Scientist: What surface does the binder cover on the catalytic subunit of bacterial molybdopterin synthase?

The target: MILVDITDSVLDPLIALGHCCADSHGAADLFIGRVRNLNEGRPVTAVSYDLHPVLCRNIFEKISQEALEQWGEHIHVFLAHRQGRLDVGEASVIAAVSSPHRAHSFEACRYLVEQMKVRAPIWKQEHYVDGDSEWIKGHVLRNPA

The starting minibinder: MTLESLAAEGLIRIVEDDGGLYAVARARDFTRPIRDFLESLGFTPSEDPSLSLRAFRVERLPASMQ

Colleague: It covers a helix bearing the target's V54, L55, N58 and I59, along with neighboring strands and loops bearing D50, H52, P121, W123 and W135. All structures and outcomes here are computed predictions, with nothing measured in an assay.

Scientist: What happens with the binder mutations R13I and E16W?

Colleague: R13, on the first strand, hydrogen bonds to the target's backbone at V118, A120 and I122 and rests on P121 and W123, near the like charge of K137. E16 grazes the target's I59. The variant is inferior by the score. It has no reliable pose, and either mutation could be responsible.

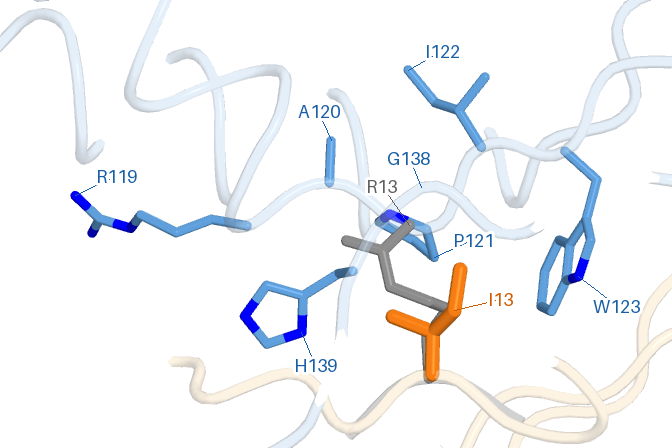
R13I near the target's P121 and W123, with the old side chain gray, the new one orange and target residues blue, as in all close-ups. These views use one predicted model apiece and draw its polar contacts as dashes; a bond that most other predictions lack is treated as absent in the text.

Scientist: And R26W alone?

Colleague: R26, on the second strand, forms a salt bridge with the target's D50 and lies against W123 and W135. By the score, tryptophan is inferior. No dependable pose emerges, perhaps because the rigid ring cannot supply arginine's charge or flexible reach.

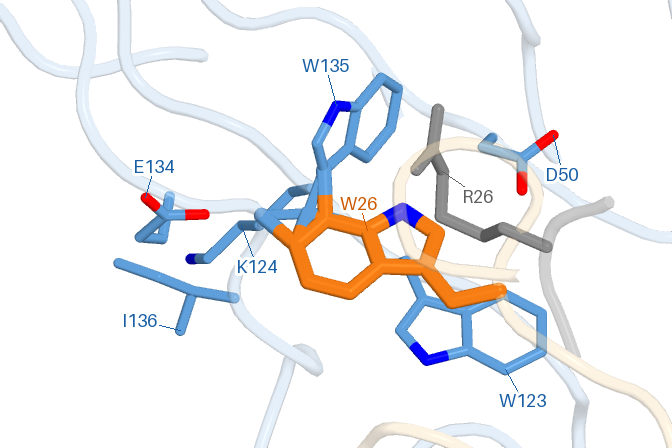
R26W with the target's D50, W123 and W135.

Scientist: What about A25E with R26I?

Colleague: A25 brushes the target's W123, while R26 has that same salt bridge and packing. This pair is far inferior by the score, and its placement is uncertain. Removing a positive charge and adding a negative one near the target's D50 may both hurt.

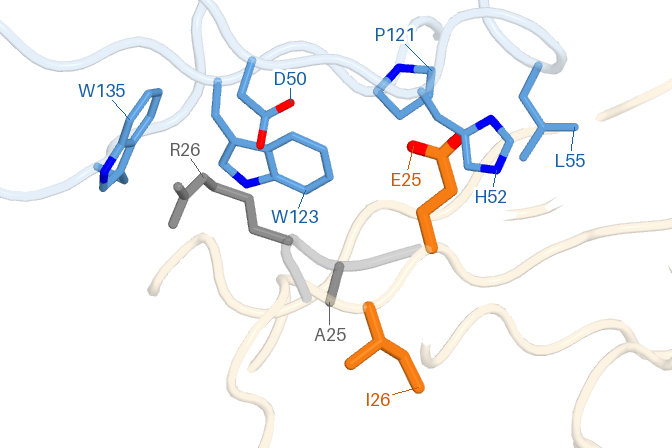
A25E and R26I, laid onto the earlier design's pose, near the target's D50, W123 and W135.

Scientist: How does D17N fare?

Colleague: D17, on the first strand, touches the target's L55 and hydrogen bonds to N58. The variant is far superior by the score and becomes the current lead. N17 keeps both interactions, and a neutral amide may sit more comfortably beside leucine. Elsewhere, the binder's L53 gains a backbone hydrogen bond to the target's H52, although R26 loses its salt bridge.

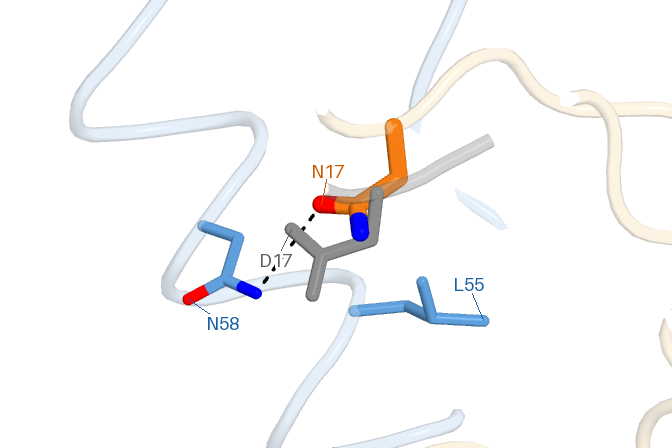
D17N beside the target's L55 and N58.

Scientist: Suppose we add S50E?

Colleague: The binder's S50 sits in a loop against the target's V54. The result is inferior by the score. Glutamate still touches V54, but the binder's Y22 loses the target's L55, so the cost may be indirect.

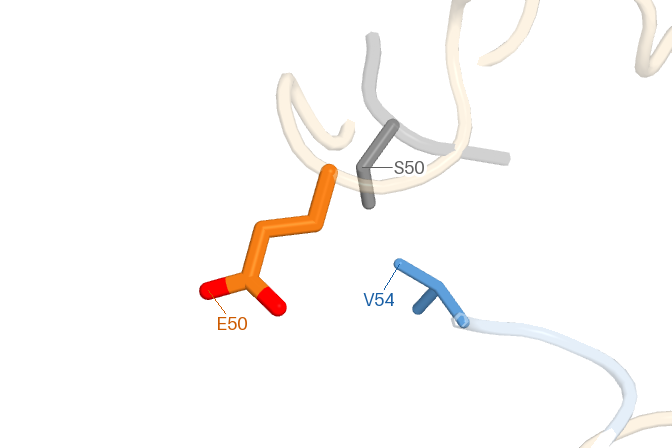
S50E beside the target's V54.

Scientist: What does R13I do with A55E?

Colleague: In the current lead, R13 bonds to the target's backbone at V118 and A120 and lies on P121 and W123. The binder's loop residue A55 skims the target's H52 and L55. Together the mutations are far superior by the score, and both carry forward. The pose shifts: I13 nestles against the target's P121, W123 and K137, while E55 makes no lasting contact. R26 regains its salt bridge, and the binder's L51 gains a backbone hydrogen bond to the target's H52. Isoleucine plausibly suits that nonpolar patch, but given its earlier showing with E16W, context matters and it cannot take sole credit.

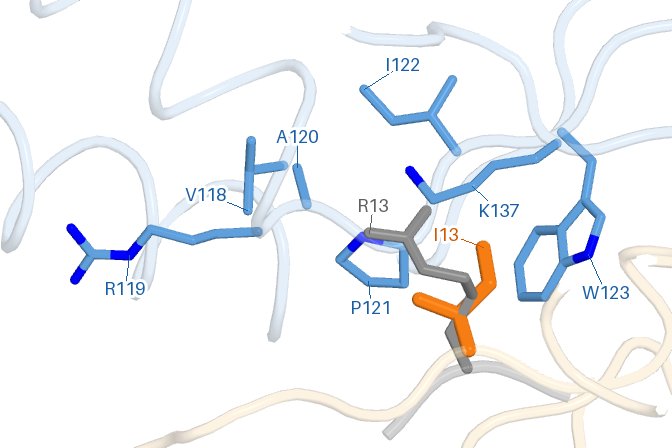
R13I with the target's P121, W123 and K137.

Scientist: And S50E paired with F37A?

Colleague: The binder's S50 now only grazes the target's V54, and F37, in the second helix, has no stable target contact. The variant is about level by the score, so the current lead stays. Neither replacement changes those contacts, which may explain the indifference.

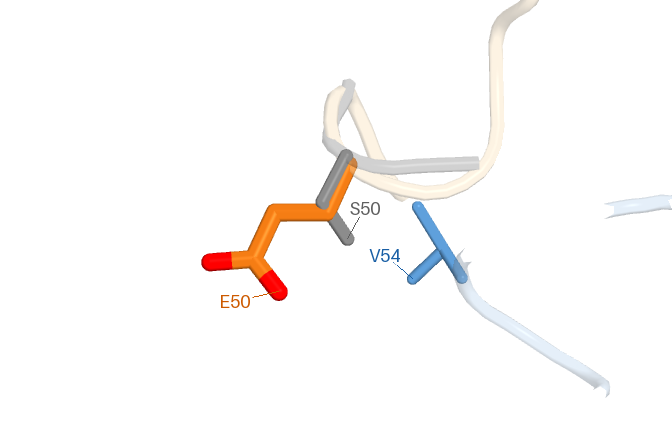
S50E near the target's V54.

Scientist: What about G20V and F43L?

Colleague: Neither G20, on the second strand, nor F43, in a loop, steadily touches the target. By the score this variant is superior, and it becomes the current lead. The new residues also lack steady contacts, though the binder's V15 picks up the target's L55. Valine may stabilize the strand, but the contacts leave the cause open.

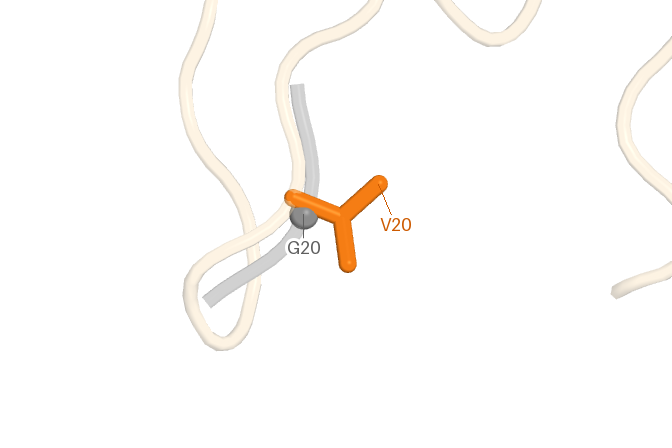
G20V, with no target residue close enough to draw.

Scientist: How about G10F with D29Y?

Colleague: Both are in binder loops. G10 makes a backbone hydrogen bond to the target's W123, and D29 brushes W135. The pair proves far inferior by the score. Y29 packs against W135 and hydrogen bonds to it, but F10 has no steady contact, and the bond to W123 passes to the binder's L11. The loop may need glycine's flexibility, though the mutations are not separated.

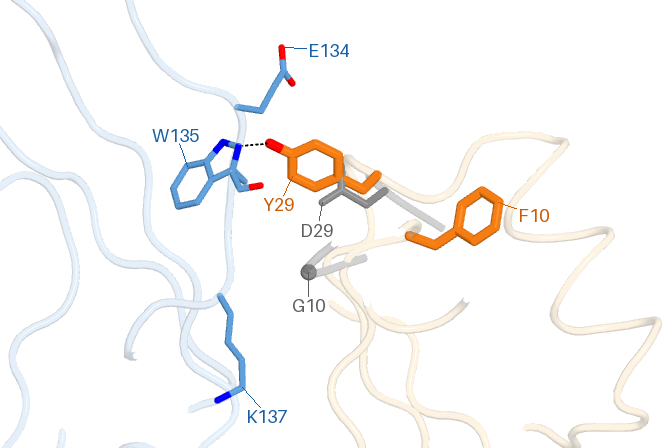
G10F and D29Y with the target's E134, W135 and K137.

Scientist: And V15T with R26Q?

Colleague: The binder's V15 lies against the target's L55, I59 and P121, while R26 pairs with D50 and rests on W123 and W135. By the score, the variant is far inferior. T15 gains a hydrogen bond to the target's R119 backbone but loses P121. Q26 keeps the tryptophan packing and hydrogen bonds to D50. These polar bonds probably cannot replace nonpolar packing and a charge pair.

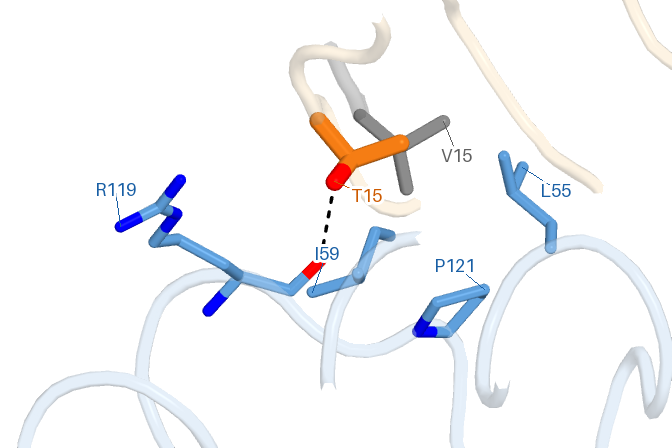
V15T with the target's L55, I59, R119 and P121.

Scientist: What if R26L comes with L51R?

Colleague: R26 holds the target's D50 and both tryptophans. The binder's loop residue L51 bonds through its backbone to the target's H52 and contacts H52, V54 and L55. This combination is far inferior by the score, with no trustworthy pose. Likely costs are the missing salt bridge and a charge facing nonpolar side chains.

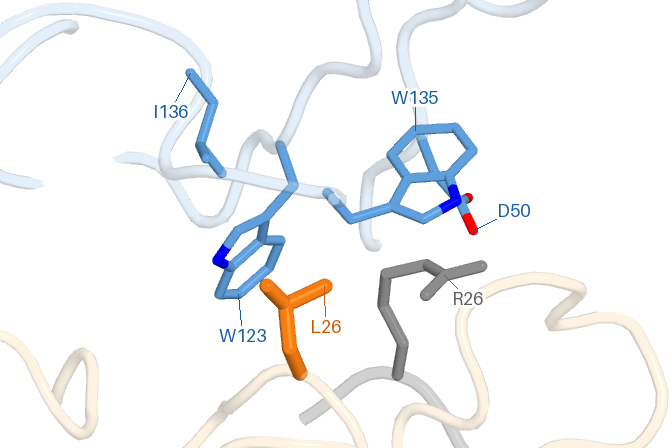
R26L near the target's D50, W123 and W135.

Scientist: And N17S with R26V?

Colleague: The binder's N17 touches the target's L55 and bonds to N58, and R26 bridges to D50. The score puts this variant far inferior to the current lead. Its pose is unresolved, but both shorter side chains may fall short of their partners.

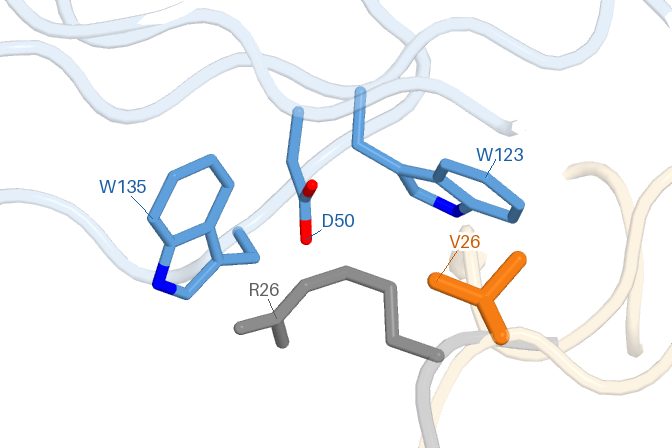
R26V, laid onto the earlier design's pose, near the target's D50, W123 and W135.

Scientist: What does E16D do alone?

Colleague: The binder's E16 only grazes the target's I59. Aspartate is far inferior by the score. It makes no steady contact, the pose shifts, V15 loses the target's L55, and the binder's L51 loses its backbone bond to H52. Aspartate's poor fit to strands may disturb the binder's shape.

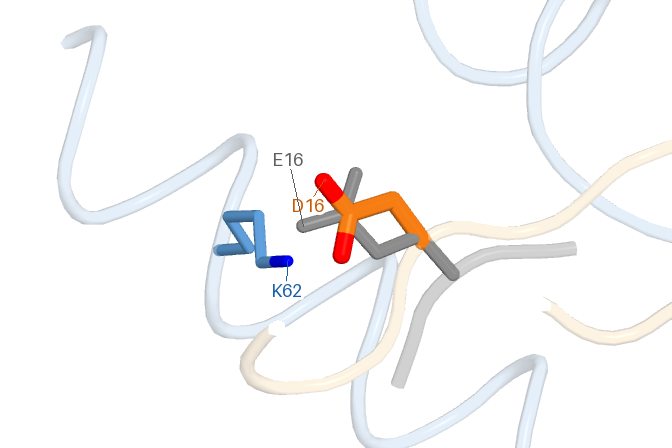
E16D near the target's K62.

Scientist: What about V24L with R26M?

Colleague: V24, on the second strand, fits against the target's L55, P121 and W123, close to R26 and its salt bridge. The variant comes out far inferior by the score and cannot be placed with confidence. Leucine may crowd the site, while methionine offers length without charge.

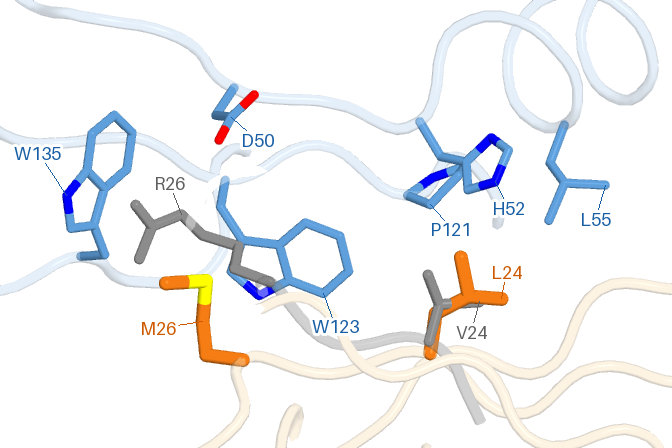
V24L and R26M with the target's D50, L55, P121, W123 and W135.

Scientist: And G10E with V58T?

Colleague: The binder's G10 has its backbone bond to the target's W123, and V58, on the third strand, skims H52 and L55. By the score, these mutations are far inferior. No reliable pose remains. Losing glycine may again strain the loop, though threonine could contribute.

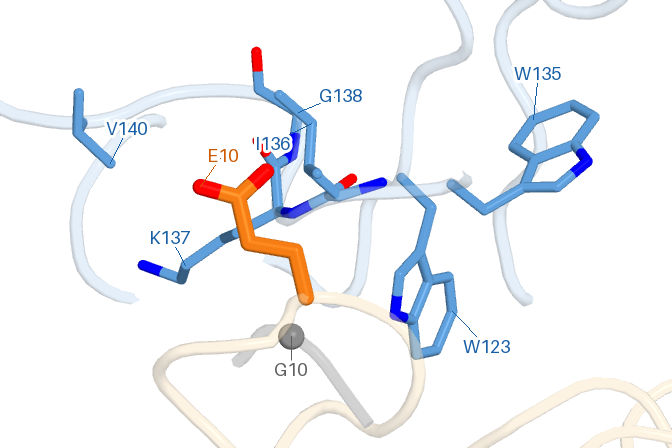
G10E, laid onto the earlier design's pose, near the target's W123, W135 and K137.

Scientist: How does V58L fare?

Colleague: It replaces the binder valine that lightly touches the target's H52 and L55. The variant is far inferior by the score. Leucine touches them just as lightly, but the binder's L51 stops packing on H52. Extra bulk may nudge that loop, though the contacts hardly explain so large a drop.

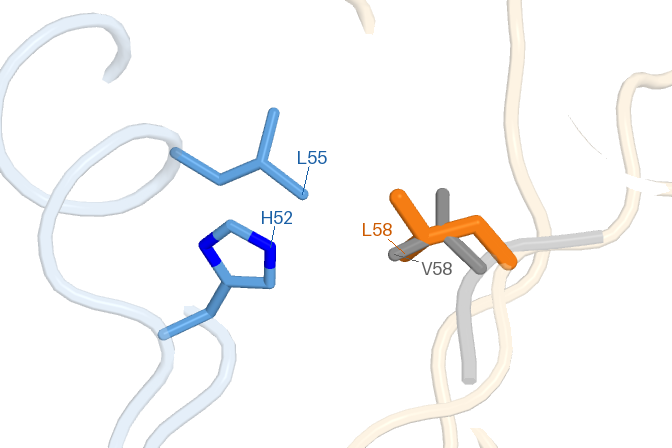
V58L near the target's H52 and L55.

Scientist: Which design is best overall?

Colleague: The one carrying R13I, D17N, G20V, F43L and A55E. It is far superior to the start by the score, with a confidently predicted interface.

Its sequence: MTLESLAAEGLIIIVENDGVLYAVARARDFTRPIRDFLESLGLTPSEDPSLSLREFRVERLPASMQ

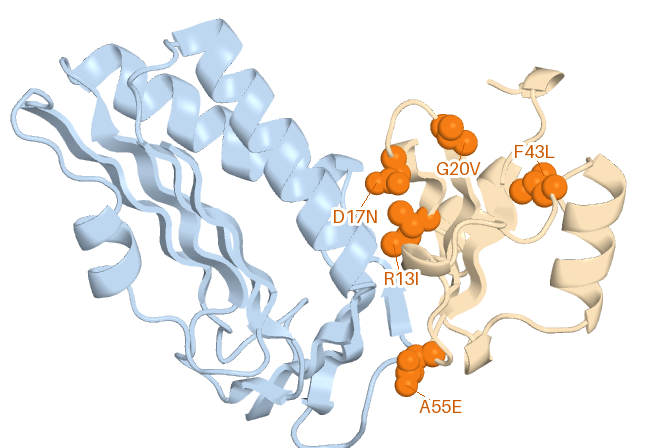
The final complex, with the target pale blue, the binder pale orange and side chains that differ from the start as orange spheres.

Scientist: So what does this target want from a binder?

Colleague: The predictions favor nonpolar binder residues I13, V15 and V24 over the patch formed by the target's L55, I59, P121 and W123. At its edges, they favor a neutral amide at binder position 17 for the target's N58, and arginine at 26 to pair with D50 and lie on W123 and W135. The binder's L51, L53 and F56 surround the target's H52 with nonpolar side chains, and G10 offers its backbone to W123.

They argue against replacing the binder's R26 or G10, although most of that evidence comes from paired mutations. They also disfavor shortening E16 or enlarging V58, so even residues with little target contact deserve care.